# A nanobody against an ABM domain-containing protein

Target, an ABM domain-containing protein from Candidatus Tectomicrobia: MLTFTAKLTIKAGYEDEFECIMRMAVPKVREEPGNHAYIFHRSTDNPRVFMFYEVYENEEAFTAHRAHLKEMGIDLRALLDGSPALEFYEKLL

Starting binder, a 114-residue nanobody (VHH): QVQLVETGGGLVQPGGSLRLSCTASGFSLSEYWSTWYRQAPGKQRELVAVIDANGDMTNYTDSVRGRFTISRDNTKNMVYLQMNSLKPEDTAVYYCNVLGNRSWGQGTQVTVSS

A model of the two together, with the target as the first chain:
Amino acid sequence: MLTFTAKLTIKAGYEDEFECIMRMAVPKVREEPGNHAYIFHRSTDNPRVFMFYEVYENEEAFTAHRAHLKEMGIDLRALLDGSPALEFYEKLL
Amino acid sequence: QVQLVETGGGLVQPGGSLRLSCTASGFSLSEYWSTWYRQAPGKQRELVAVIDANGDMTNYTDSVRGRFTISRDNTKNMVYLQMNSLKPEDTAVYYCNVLGNRSWGQGTQVTVSS
């Protein structure tokens, strides 16, 4: 299992567009065979900051997820202010 | 040059309807999610509606939900905004765009006035 949080800072003025798009995309991501979790969060402190909690079967499943976003026409880098911050975790319990 | 062109604006009475059109030169809209934004005088540009590349998924801001409909015709390289039950607060310049593009067209003026 590949487990991580992805913290994204969105360009000023595009926060609502990002949320609006991702609210529609999240259910589609959850249909991916290799996705086990995809939970969408907005920071309570910074309206430009969002976080996804993500779990994939393996690296190939994560690669397939990125291809799926591209196939849906979603280029997250176009809306990002900087790069996503990924933090990887091992499930302990 | 890549350009987005908005048309179909005008002056309407409250309760009236308009259909806005968006086309692009130099690229295909069918490869991208498309958006409508609007900007009233002295205000920030705000999101109105989004549509996915295939036209299967749409979403709206709360102030227009149920009154406005975004649609597309990929065979014509066109995106539309059908605006029904127009209100004075809908008065703005309307802009179309695609996901990630930061260049804006001239927009089309919509004026709702009694």

## The site

The nanobody began against a helical stretch of the target around E17, C20, I21, M24 and K28, and a loop containing G73 and I74. Binder W33, in CDR1, spanned the two. In CDR2, V50, M57 and N59 lay along the helical stretch, while framework Y37 hydrogen-bonded to target E17. In CDR3, L99 rested against target I21 and L79, and R102 sat by K11.

Both chains are numbered sequentially, without an antibody numbering scheme, and every swap was made in the binder. Nothing was assayed: all structures and effects on binding were predicted by a model.

## CDR3

In step 1, the binder carrying R102E was computed to bind more favorably than the starting design. The arginine had hydrogen-bonded to the backbone of target A78, but it also held a positive charge beside K11. Glutamate formed a salt bridge with that lysine and packed against Y14. Turning repulsion into attraction probably explained the gain, and E102 was carried forward.

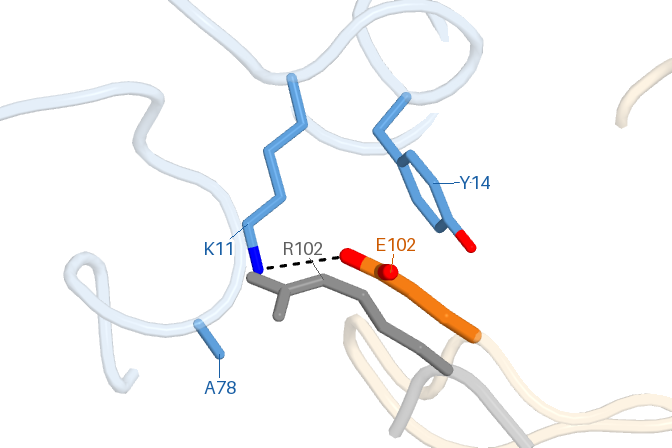
R102E with target K11, Y14 and A78, showing the old side chain in gray, the new one in orange and target residues in blue. Dashes in these pictures mark polar contacts in a single prediction; a bond that most other predictions lack is treated as absent in the text.

With L99K in step 2, predicted binding was severely impaired relative to the best design so far. Leucine had packed against target L79, whereas lysine only grazed A78. Binder M57 picked up a contact with M72, but a charged side chain seemed a poor substitute for the hydrophobic contact at 99.

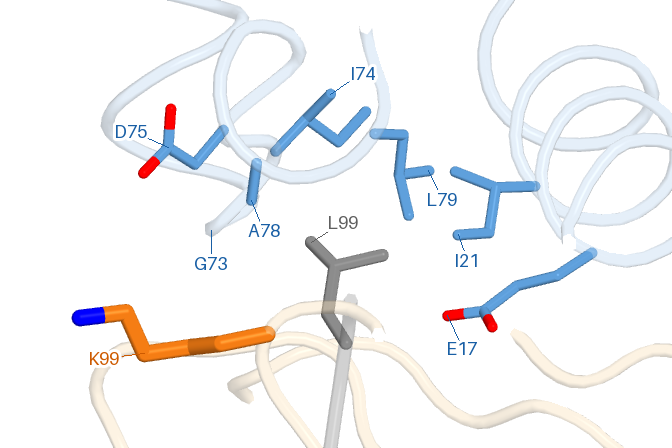
L99K with nearby target residues including I21, A78 and L79.

The L99F swap in step 3 sharply reduced predicted affinity. Phenylalanine kept the contact with target L79 and also reached I21 and D75, while binder N59 lost a hydrogen bond to the backbone of C20. The larger ring may have disturbed the fit elsewhere, suggesting that shape mattered here as well as hydrophobicity. L99 stayed.

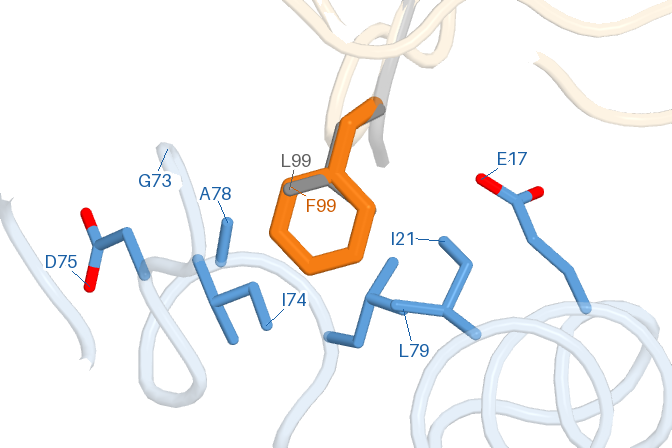
L99F with nearby target residues including I21, D75 and L79.

In step 4, the G100Y binder was modelled to bind far less well than the best design so far. Glycine had made a backbone hydrogen bond to target E17. Tyrosine instead lay against I74, D75, A78 and L79 and bonded to the D75 backbone. Binder V50 gained M24, but T35, L47 and L99 lost contacts with E17, D16 and L79, respectively. Making room for the ring apparently cost more than its contacts repaid.

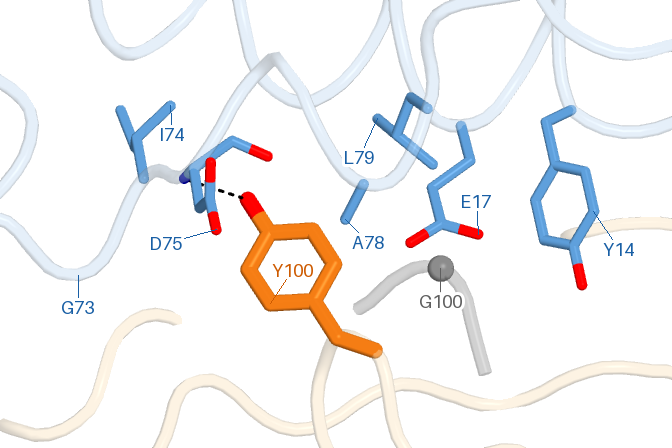
G100Y with target residues including E17, I74, D75, A78 and L79.

## CDR2 and CDR1 around target M24

Carrying T58Y in step 5, the binder was essentially unchanged in predicted binding. Threonine and tyrosine both merely brushed target M24, so the added ring found little to do. T58 was retained.

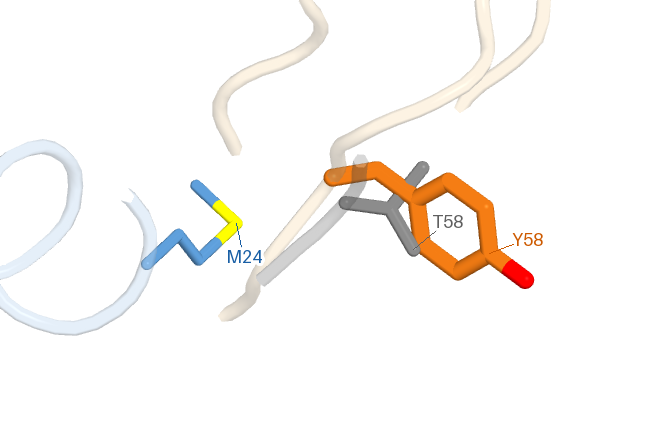
T58Y beside target M24.

The M57E swap in step 6 lowered predicted affinity. Methionine had packed against target M24 and K28. Glutamate kept only the K28 contact, without forming a salt bridge, and binder N59 lost its bond to the C20 backbone. An acid may have been ill suited to a place beside nonpolar M24, even with a lysine nearby.

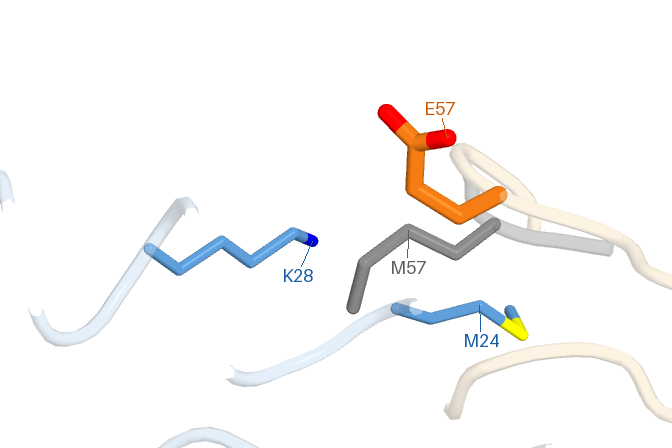
M57E with target M24 and K28.

In step 7, the binder with W33M was computed to bind less well than the best design so far. Methionine reached the same target residues as tryptophan (I21, M24, G73 and I74), but a backbone bond to G73 replaced the hydrogen bond to the M72 backbone. Binder V50, A53 and L99 gained contacts, while T35 and L47 lost theirs with E17 and D16. The broad, rigid indole probably supported this surface better than a flexible chain, and W33 stayed.

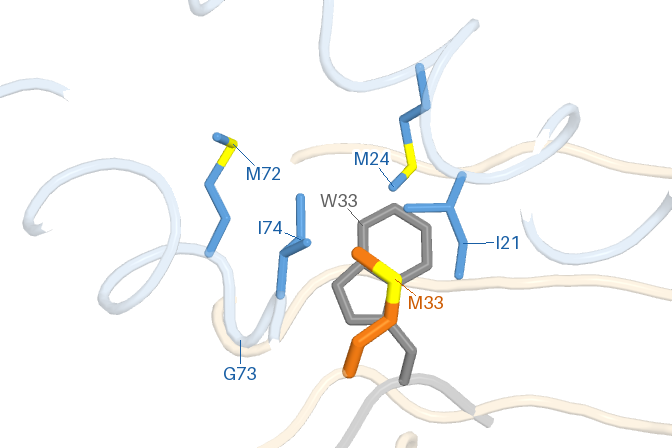
W33M with target I21, M24, M72, G73 and I74.

## Position 53 in CDR2

With A53P in step 8, the binder's predicted binding improved. Alanine had no stable contact with the target, and proline only skimmed M72 and G73. Binder V50 gained a contact with I21 as W33 lost one with M24. These small changes did not clearly explain the gain, although proline may have restrained the loop in a useful shape. P53 joined E102 in the best design so far.

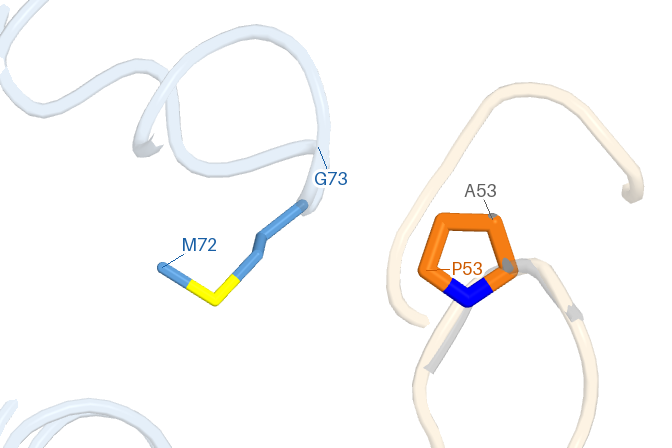
A53P with target M72 and G73.

The P53S swap in step 9 weakened predicted affinity. Serine lost the light contact with the target loop, binder W33 returned to M24, and V50 left I21. This reversed the contact changes of the previous step, consistent with serine, like alanine, doing little to position CDR2.

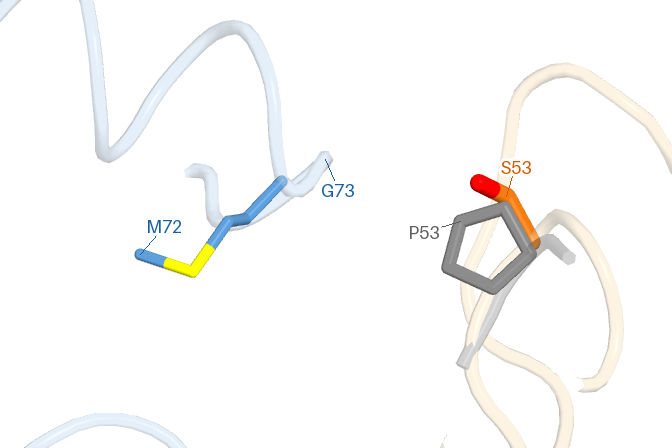
P53S with target M72 and G73.

In step 10, the binder carrying P53E was modelled to bind more favorably than the proline design. The pose shifted, and glutamate lay just within reach of target K28, away from M72 and G73. Binder W33 gave up I21, G73 and its bond to the M72 backbone, and settled against M24, A25 and K28. The gain plausibly came from this repacking, perhaps encouraged by an acid near the lysine, since E53 itself made little contact. E53 and E102 were carried forward.

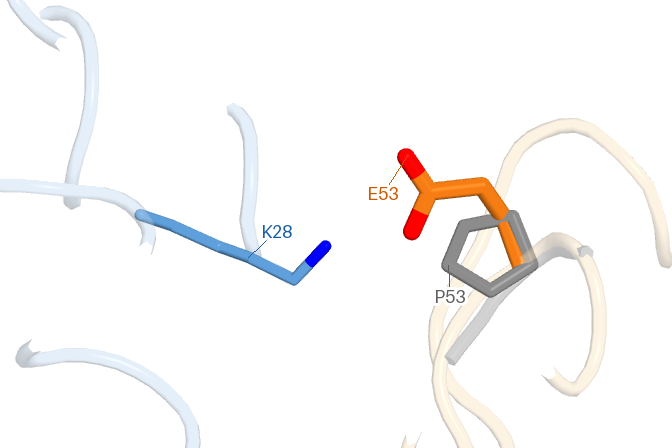
P53E beside target K28, with the old binder laid onto the new pose.

## CDR1 and the flanks of CDR2

Carrying S28T in step 11, the binder was unchanged in predicted binding. Neither serine nor threonine at this CDR1 position made a lasting target contact, so the extra methyl group had nothing to engage. S28 stayed.

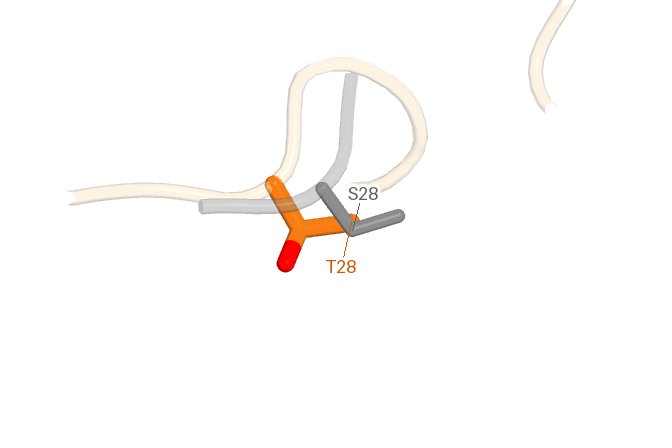
S28T, with no target residue close enough to be drawn.

The M57L swap in step 12 left predicted affinity about where it was. In the shifted pose, methionine packed against target M24 and P27, while leucine packed against K28. Glutamate had also missed M24 and fared worse, though in the earlier pose, which suggested that nonpolar character mattered more than the exact partner. M57 was kept.

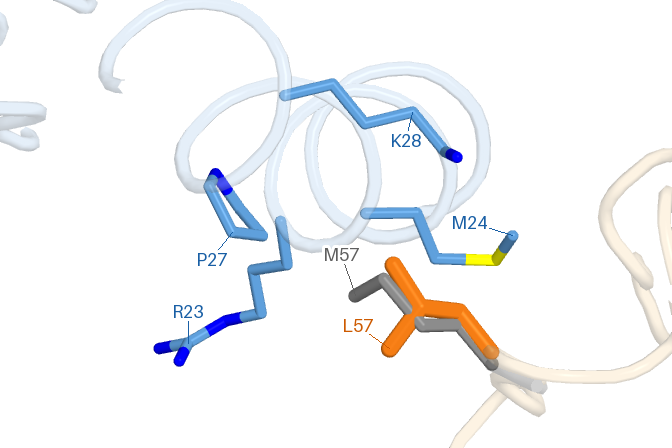
M57L with target R23, M24, P27 and K28.

In step 13, the I51Y binder was computed to bind comparably to the best design so far. Both side chains made only glancing contact with target M24. Nearby, binder D52 gained M24, M57 moved from P27 to K28, and E53 formed a salt bridge with K28, all without a net benefit.

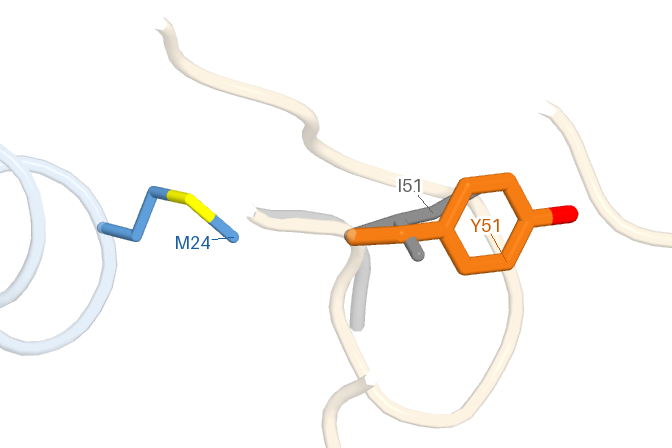
I51Y beside target M24.

With I51L in step 14, predicted binding was again about level. Leucine grazed target M24 as isoleucine had. The bridge between binder E53 and target K28 reappeared, suggesting that closing this ion pair added little by itself.

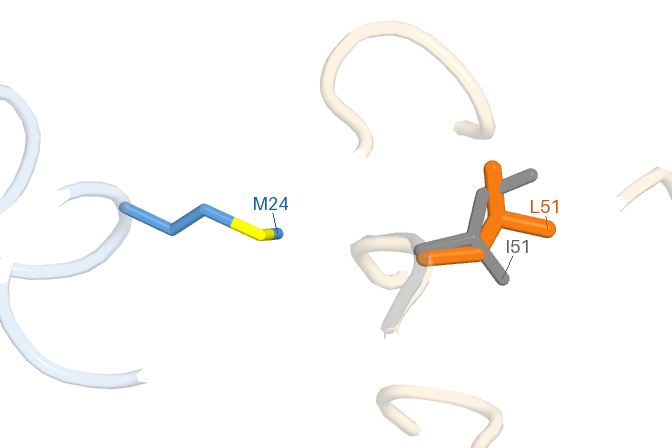
I51L beside target M24.

The I51A swap in step 15 preserved predicted affinity. Even alanine retained the faint contact with target M24. Small, branched and aromatic residues had all performed alike, so this side chain probably contributed little to the interface. I51 remained.

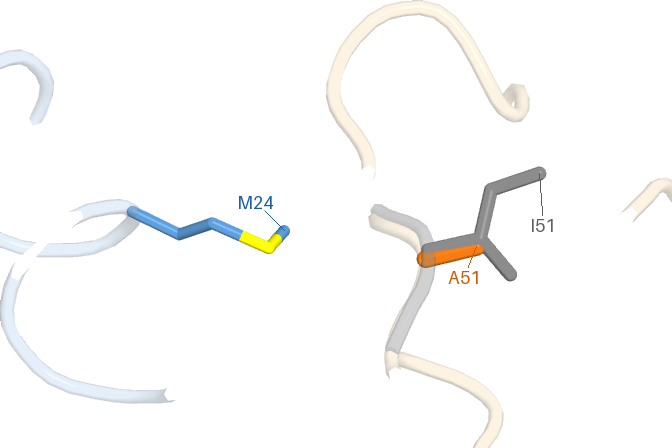
I51A beside target M24.

## CDR3 and CDR2 around target C20 to M24

In step 16, the binder carrying L99S was modelled to bind far less well than the best design so far. In this pose, leucine bridged target I21 and G73. Serine kept G73 and hydrogen-bonded to the M72 backbone, but lost I21. The polar bond apparently could not replace hydrophobic packing. Together with lysine and phenylalanine, this pointed to a need for a medium-sized aliphatic residue.

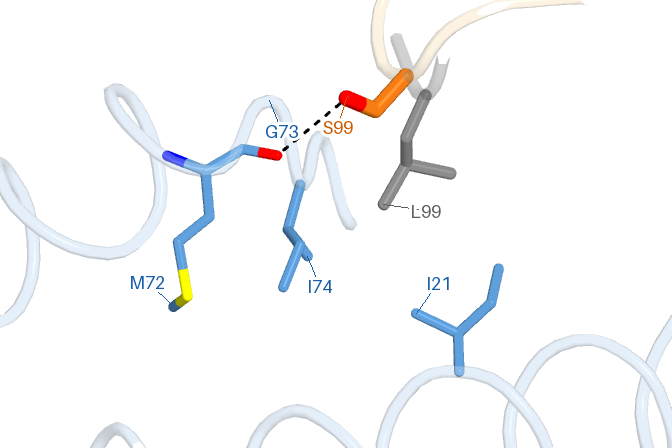
L99S with target I21, M72, G73 and I74.

Carrying T58F in step 17, the binder showed no real change in predicted binding. Phenylalanine stayed at the fringe of target M24, like threonine and the earlier tyrosine, so position 58 seemed peripheral in either pose. The swap was not kept.

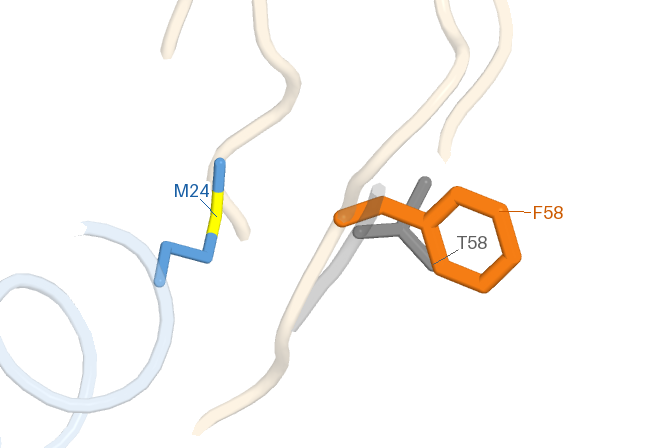
T58F beside target M24.

The N59R swap in step 18 greatly compromised predicted affinity. Asparagine had packed against target C20 and M24 and hydrogen-bonded to the C20 backbone. Arginine kept M24 but lost C20 entirely, lying against R23 instead. The missing bond and a positive charge beside another arginine were both plausible costs.

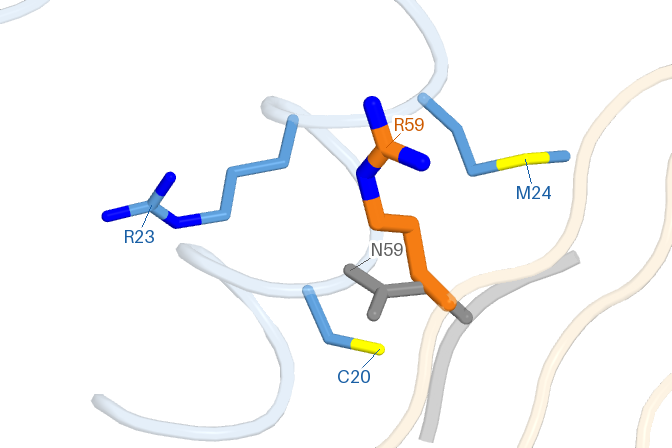
N59R with target C20, R23 and M24.

In step 19, the N59K binder was computed to bind far less favorably than the best design so far. No reliable pose emerged, so lysine's contacts could not be compared with asparagine's hold on target C20 and M24. The result was consistent with long, positive side chains fitting poorly here, and N59 stayed.

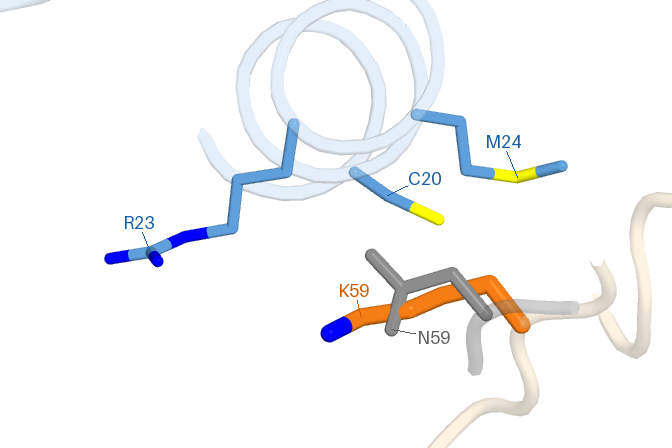
N59K with target C20, R23 and M24.

## The resulting complex

The best design overall came from step 10 and differed from the start by A53E and R102E. It was predicted to bind far better than the starting nanobody, with a confidently modelled interface.

Its sequence: QVQLVETGGGLVQPGGSLRLSCTASGFSLSEYWSTWYRQAPGKQRELVAVIDENGDMTNYTDSVRGRFTISRDNTKNMVYLQMNSLKPEDTAVYYCNVLGNESWGQGTQVTVSS

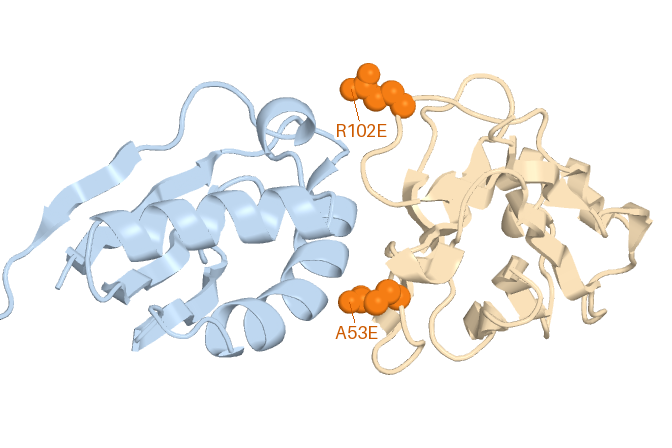
The whole final complex, with the target in pale blue, the binder in pale orange and side chains that differ from the start as orange spheres.

## What this target wants from a binder

The predictions favored nonpolar packing across the target's helical stretch and neighboring loop. Binder W33 supplied a broad aromatic surface against M24, A25, K28, M72 and I74, while L99 provided a medium-sized aliphatic bridge between I21 and G73. Position 57 accepted methionine or leucine. V50 against M24, L47 against E17, C20 and I21, and Q44 against Y14 also contributed contacts, but were never varied.

Compact residues were favored at two hydrogen-bonding positions: N59 at the target's C20 backbone, and G100, whose backbone finally paired with G73. The untested Y37 kept its bond to E17.

Acids were favored at 53 and 102, although neither was a main contact in the final complex. The salt bridge to target K28 came from binder D52, and the pairing of E102 with K11 was seen in the earlier pose.

The predictions argued against long positive side chains at 59, a bulky ring at 100, methionine at 33, an acid at 57, and charged, small polar or aromatic replacements at 99. Binder positions 28, 51 and 58 tolerated the swaps tried but offered no predicted gain.